Editing a minibinder against a Capnocytophaga TonB C-terminal domain-containing protein

The target was a TonB C-terminal domain-containing protein from Capnocytophaga, possibly a single domain of it: MLNSCNSIKNHKNKEMTISKFYDVDSVLMFENRSKNGEWIKSMWYTKEGKKYKFQLFPYEQQVKIFENQKDYDSFLLKNHRDIDYDFVGTYHVRLLVSKKGEIIDGRVIRKTQGCQPCDTLALQTIEIMKKKVKAVMYNKKANATTTIRIPFGKVYGKIKSY

The starting design was a minibinder of 67 residues: MAIIEVEAPSPKDAKRAAREALRQFLRNSGLEDASVVAGVTFRPRSGSGDRAILRVYPDDYLDLRRR

Here is the predicted structure of the unmutated complex.
């Protein structure tokens, strides 16, 4: 291990831990920087090139996109276009949420393979969330991220919540 | 996450940070399971100088938890 006391002028980059997170297309989504186990900085990068600072909050301070499952189910029923053939799957989307509760960006981080039309439909649902949904913020000091699931292949009228 | 990539001062630091990153992501996503974090393996990358780089592929890890 490097001796950090003797390396002060060499710079903190040698002591920095950098964690980079990529979406399903291997495009950089955000990074976290820490030193000696302590968080320093988190930065989100949109595909359009915009940057946003955010914080990873403790679990009990997580942003909620919807107050409860019933609200999410109602949103999906009204706004989410599903497929009507024999595919069943889930798209996991990481959302960047402003300190005011507005959804700024969303990136697919996991998906069930085998449904090319689902790619477009998931993005459409994310765009509707950005326009219509105001998240419940428990900590209003910084932008935050969270993950939400977008289901496909409901068995006619059922919505998977996992 | 499709990929988490950690760059740290040593392989030990990278492995610890990768486990923490995966655990925090799962916890933030409501998919917490401490036993799955133990399976993270070190896969160093060349060209990092005196720093270690480790990749974690959450899909492999999360697929073990699916029912």
């Amino acid at each position: 291990m490097l001796n950090s006391c003797n390396s002060i002028k060499n710079h903190k980059n040698k002591e920095m831990t950098i964690s980079k997170f990529y979406d399903v297309d291997s495009v950089l989504m955000f990074e976290n920087r820490s030193k000696n186990g302590e968080w320093i900085k988190s930065m989100w990068y949109t595909k359009e090139g915009k940057k946003y600072k955010f914080q990873l909050f403790p679990y009990e301070q997580q942003v909620k996109i919807f107050e409860n499952q019933k609200d999410y189910d109602s949103f999906l029923l009204k706004n989410h276009r599903d497929i009507d053939y024999d595919f069943v799957g889930t798209y996991h989307v990481r959302l960047l949420v402003s300190k005011k509760g507005e959804i700024i960006d969303g990136r697919v981080i996991r998906k069930t393979q085998g449904c090319q039309p689902c790619d477009t439909l998931a993005l459409q649902t994310i765009e509707i969330m950005k326009k219509k949904v105001k998240a419940v913020m428990y900590n209003k000091k910084a932008n935050a991220t969270t993950t939400i699931r977008i289901p496909f292949g409901k068995v006619y009228g059922k919505i998977k919540s996992y | 996450m499709a990929i988490i990539e950690v760059e740290a001062p040593s392989p030990k630091d990278a492995k610890r940070a990768a486990r923490e990153a995966l655990r925090q992501f799962l916890r933030n996503s409501g998919l917490e399971d401490a036993s799955v974090v133990a399976g993270v393996t070190f896969r160093p990358r060349s060209g990092s100088g005196d720093r270690a780089i480790l990749r974690v592929y959450p899909d492999d890890y999360l697929d073990l938890r699916r029912r």

The site centred on an exposed target strand running from M16 to Y22. The binder's first strand paired with it through backbone hydrogen bonds, while its first helix lay against target F21, I109 and Y59. At one end, binder R51 reached the target backbone around K14; at the other, the binder's third helix met target R110. All structures and binding outcomes here came from computational prediction, with nothing measured experimentally.

Round 1 tried R51Y, in the binder's third strand, and predicted affinity fell sharply. The arginine had hydrogen-bonded to the backbone of target N13, K14 and M16, whereas the tyrosine variant could not be placed reliably. A long, flexible arginine can donate to several carbonyls at once, which a single ring hydroxyl probably could not match.

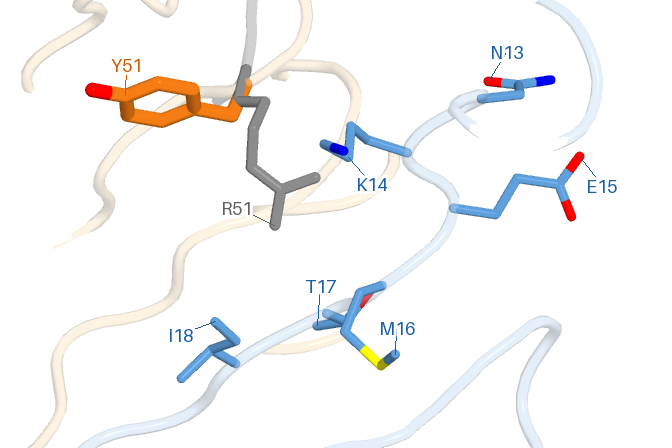
R51Y beside target N13 to I18, with the old side chain gray, the new one orange and target residues blue. Throughout, dashed lines are the polar contacts of just the one model drawn; only those that persist from model to model count as bonds in the text.

In round 2, R51D gave a poorer predicted binder. Its position on the target was uncertain, but aspartate is short and cannot ordinarily donate hydrogen bonds, so it presumably lost the same backbone contacts.

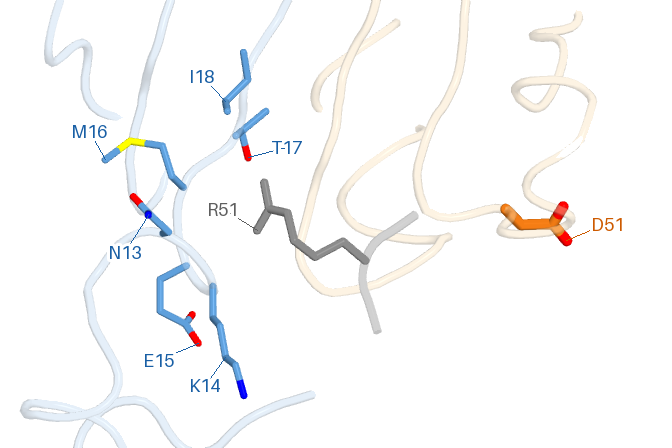
R51D, overlaid on the parent's pose, near target N13 to I18.

Round 3 made E5R in the binder's first strand, and the design was predicted to bind better. Both residues made the same backbone hydrogen bond with target K20. Elsewhere, binder P9 gained contact with target M16, and binder E20 with target F57. No new side-chain interaction at position 5 explained the gain. E5R entered the parent sequence, the best design so far and the basis for further edits.

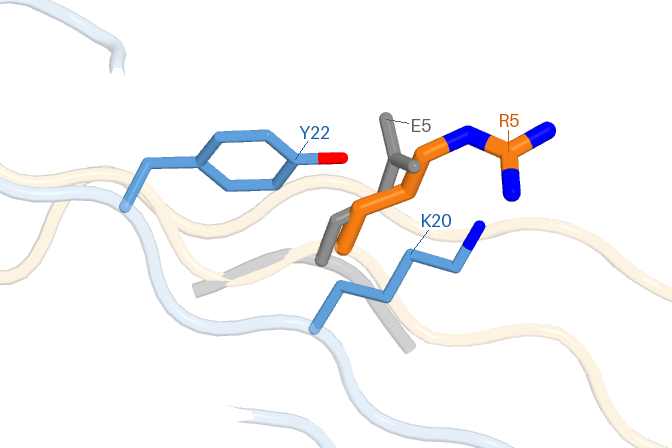
E5R with target K20 and Y22.

R51N, in round 4, was predicted to bind much more weakly. The parent's arginine lay along target K14 and bonded to the backbone of K14 and M16; the variant had no dependable binding mode. Asparagine can donate hydrogen bonds, so reach seemed to matter as well as polarity.

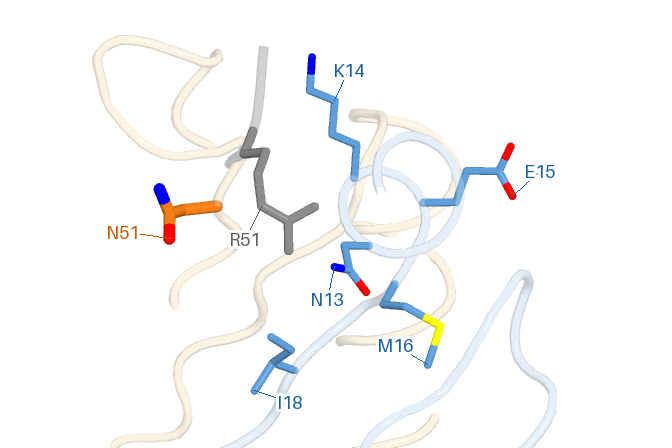
R51N, overlaid on the parent's pose, near target N13, K14 and M16.

Round 5 introduced Q24E in the binder's first helix, and predicted affinity rose. The glutamine had lacked a consistent partner, while the glutamate formed a salt bridge with target R94. Adding a complementary charge with almost no change in size apparently outweighed the loss of binder E20's contact with target F57. Q24E was carried forward.

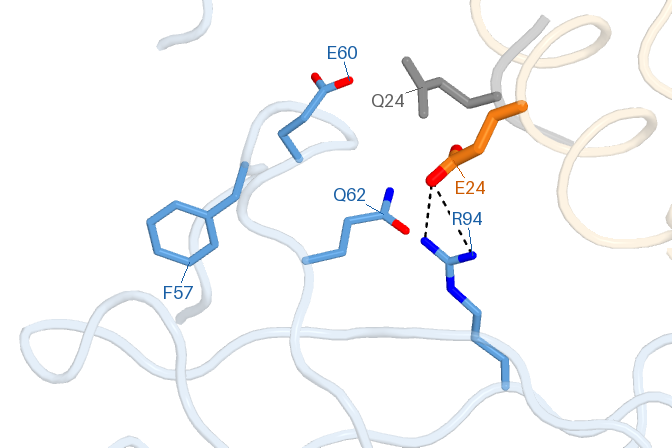
Q24E with target F57, E60, Q62 and R94.

With I4V in round 6, the design became a far poorer predicted binder. I4, in the binder's pairing strand, had rested against target F21, and the valine variant found no convincing placement. Valine suits a strand well, so the likelier cause was the missing methylene, which may have loosened the fit around the aromatic ring.

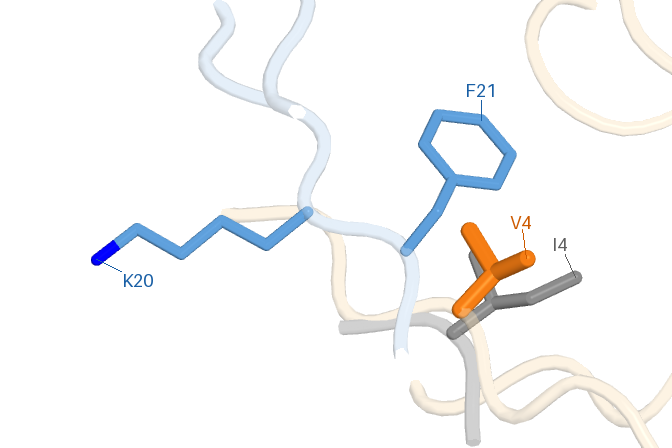
I4V with target K20 and F21.

Round 7 combined I4V with L31R, and predicted affinity dropped steeply. Binder L31, in a loop, had no persistent target contact, and the modelled complex was again unreliable. Shortening the side chain facing target F21 could account for this alone, so the round said little about the arginine.

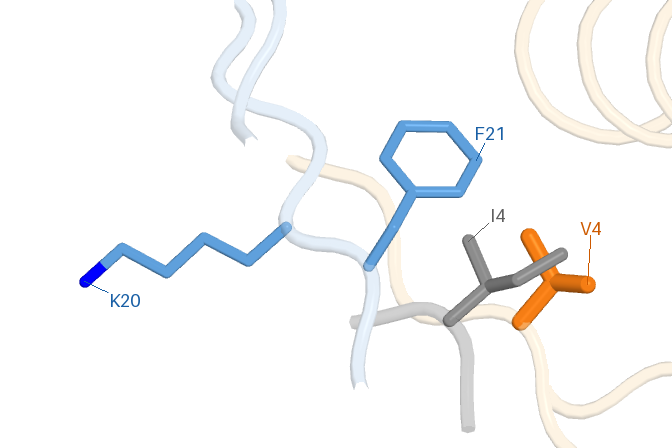
I4V, overlaid on the parent's pose, with target K20 and F21.

Round 8 paired M1I with P9Y and was predicted to bind far worse. Binder M1 had touched target R110, and P9, just past the first strand, had nestled against target K14 through T17. The variant's placement was doubtful. Replacing a compact, rigid proline with tyrosine could have disturbed that fit, but neither edit was tested alone.

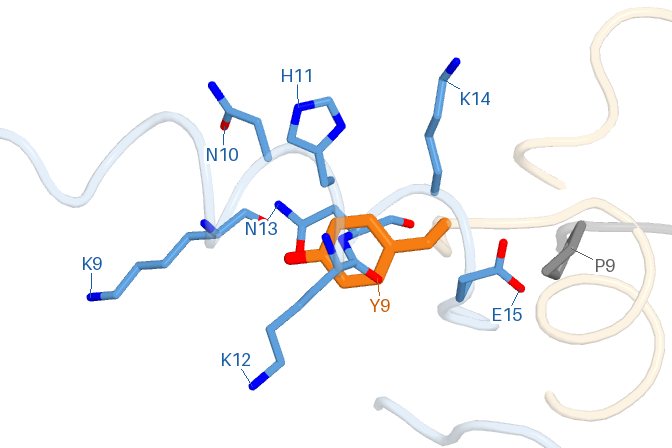
P9Y, overlaid on the parent's pose, near target K9 to E15.

A8I and E24M came together in round 9, giving a much poorer predicted binder. Binder A8 had sat against target T17, and E24 had held the salt bridge to target R94. With no trustworthy complex to inspect, crowding beside the strand and loss of the charge were both plausible causes.

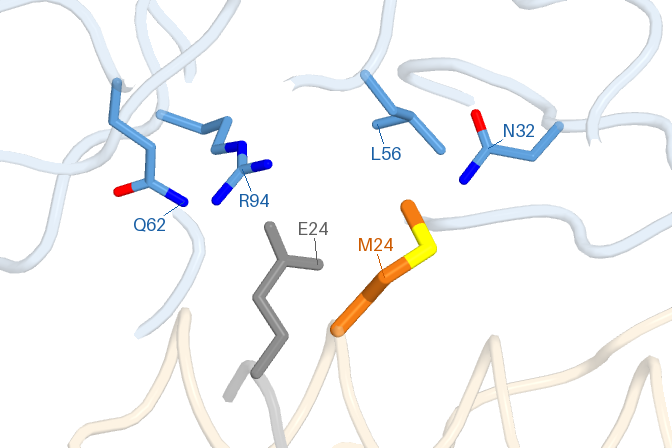
E24M, overlaid on the parent's pose, with target N32, L56, Q62 and R94.

In round 10, A2P lowered predicted affinity greatly. Binder A2, just before the first strand, had both touched target I109 and formed a backbone hydrogen bond with it. Proline kept the touch but lost the bond, as might be expected of a residue with no amide hydrogen and a restricted backbone. An added contact between binder F25 and I109 did not compensate.

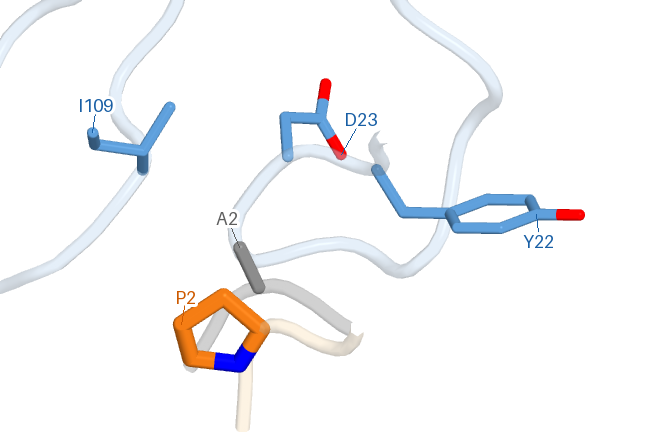
A2P with target Y22, D23 and I109.

Round 11 tested R5Y, which was predicted to bind more weakly. Tyrosine preserved the backbone bond to target K20 and also leaned against that residue, while binder M1 gained a backbone bond with target V24. These extra contacts left the decline unexplained.

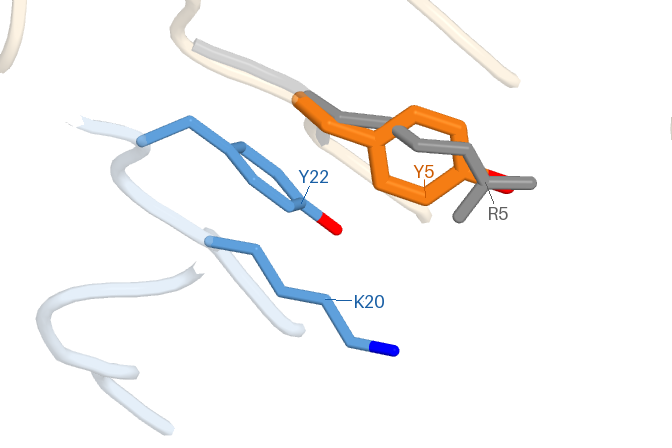
R5Y with target K20 and Y22.

R27Q, in round 12, left predicted affinity about the same. In the binder's first helix, glutamine lay against target Y59 as arginine had, suggesting that this contact did not need a positive charge. Binder M1, F25 and S29 picked up contacts with target V24, I109 and R149 respectively, without evident benefit. The parent sequence kept R27.

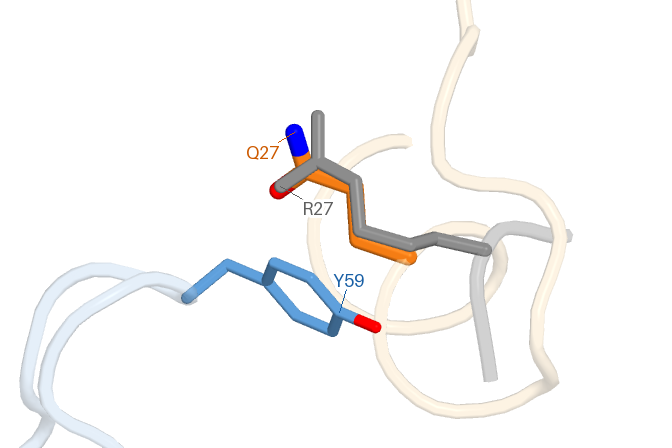
R27Q with target Y59.

Round 13 tried R51F, and the design was predicted to bind much worse. The arginine's bonds to the backbone of target N13, K14 and M16 gave way to an uncertain complex. Phenylalanine has no side-chain donor, and, as with tyrosine, bulk seemed no substitute for arginine's hydrogen bonding.

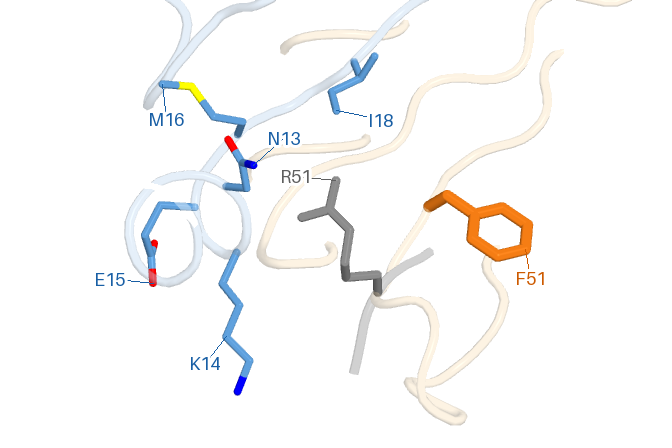
R51F, overlaid on the parent's pose, near target N13, K14 and M16.

F25L followed in round 14, with a large fall in predicted affinity. In this parent, F25 of the binder's first helix had no lasting target contact. Leucine met target F21 and I109, but the binder shifted on the target. The phenylalanine may have supported the helix's position in a way its direct contacts did not reveal.

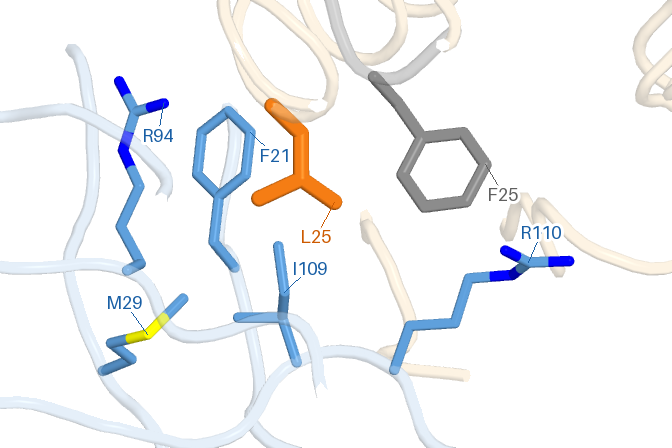
F25L with target F21, R94, I109 and R110.

Round 15 joined A8F to F25Y, and the result was predicted to bind far more weakly. No reliable arrangement emerged. A large ring replaced the methyl beside target T17, and a hydroxyl was added to a binder residue with no regular target partner. Either could have been responsible, although both variants that enlarged A8 had now fared badly.

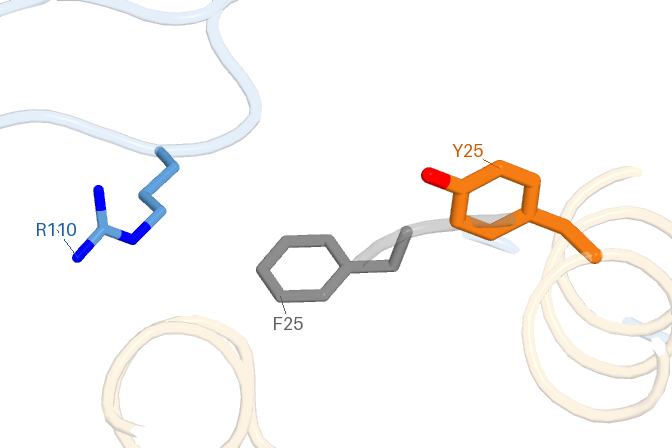
F25Y, overlaid on the parent's pose, with target R110.

In round 16, N28M and S29L together made a better predicted binder. The original polar residues in the binder's first helix had only grazed the target. M28 now lay against target F30 and R94 and hydrogen-bonded to T147 through a backbone group. L29 fitted against target H92, I109 and R110, with a backbone bond to R149. Larger hydrophobic side chains probably suited this surface of rings and aliphatic carbons, though their shares of the gain could not be separated. Binder E24 meanwhile traded its R94 salt bridge for a hydrogen bond to target N32 and contact with L56. Both edits joined the parent sequence.

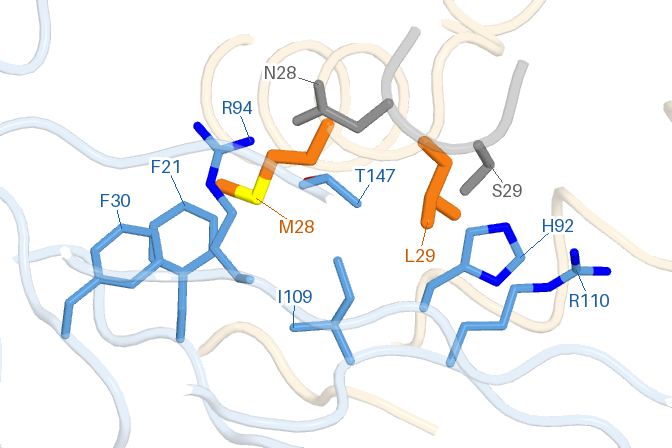
N28M and S29L with target F30, H92, R94, I109, R110 and T147.

Round 17 combined A2P and I4V, and predicted affinity fell a long way. Binder A2 had only brushed target Y22, D23 and I109, and proline brushed just Y22. V4 still reached target F21, but binder I3 lost its packing against target Y22, and E24 its contact with L56. Each edit had been harmful alone in an earlier parent, and the remodelled helix did not rescue the pair.

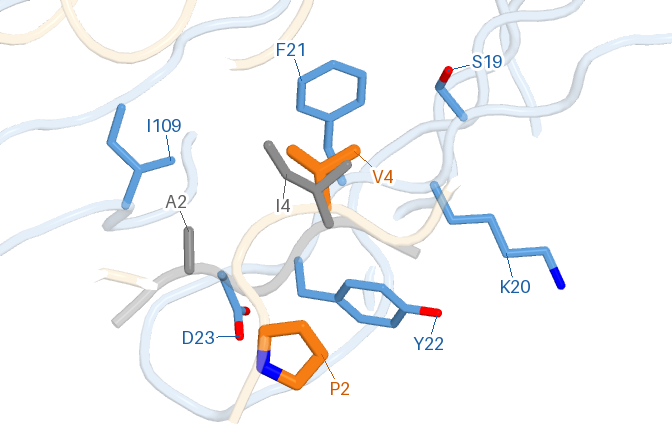
I4V and A2P with target F21, Y22, D23 and I109.

The best design came from round 16 and carried E5R, Q24E, N28M and S29L. It was predicted to bind far better than the start, with a confidently modelled interface: MAIIRVEAPSPKDAKRAAREALREFLRMLGLEDASVVAGVTFRPRSGSGDRAILRVYPDDYLDLRRR

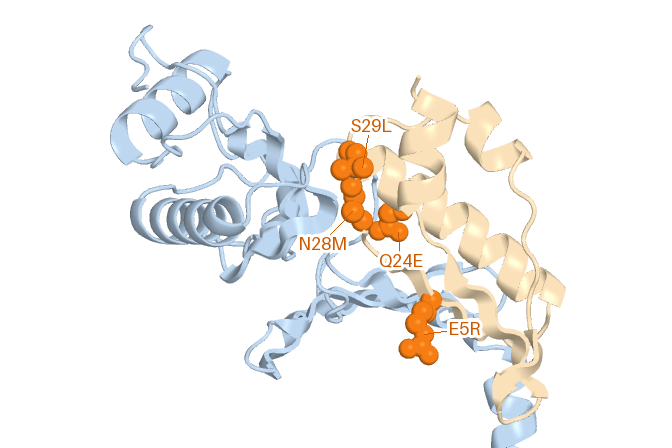
The final complex, with the target pale blue, the binder pale orange and side chains that differ from the start as orange spheres.

For this target, the predictions favored a binder strand whose residues 3, 5 and 7 paired with the backbone of target Y22, K20 and I18. Along it they favored isoleucine at 4 against target F21 and arginine over glutamate or tyrosine at 5. Keeping A8 and P9 compact looked prudent, although both were changed only in combination. Binder position 51 was best served by arginine, with its long reach to the backbone around target N13 to M16.

In the binder's helix, the predictions favored glutamate at 24 near target R94 and N32, phenylalanine at 25, and the hydrophobic pair M28 and L29 covering target F30, H92 and I109. Position 27 accepted arginine or glutamine against target Y59. The changes they disfavored were proline at 2, valine at 4, leucine at 25, and short or aromatic replacements for R51.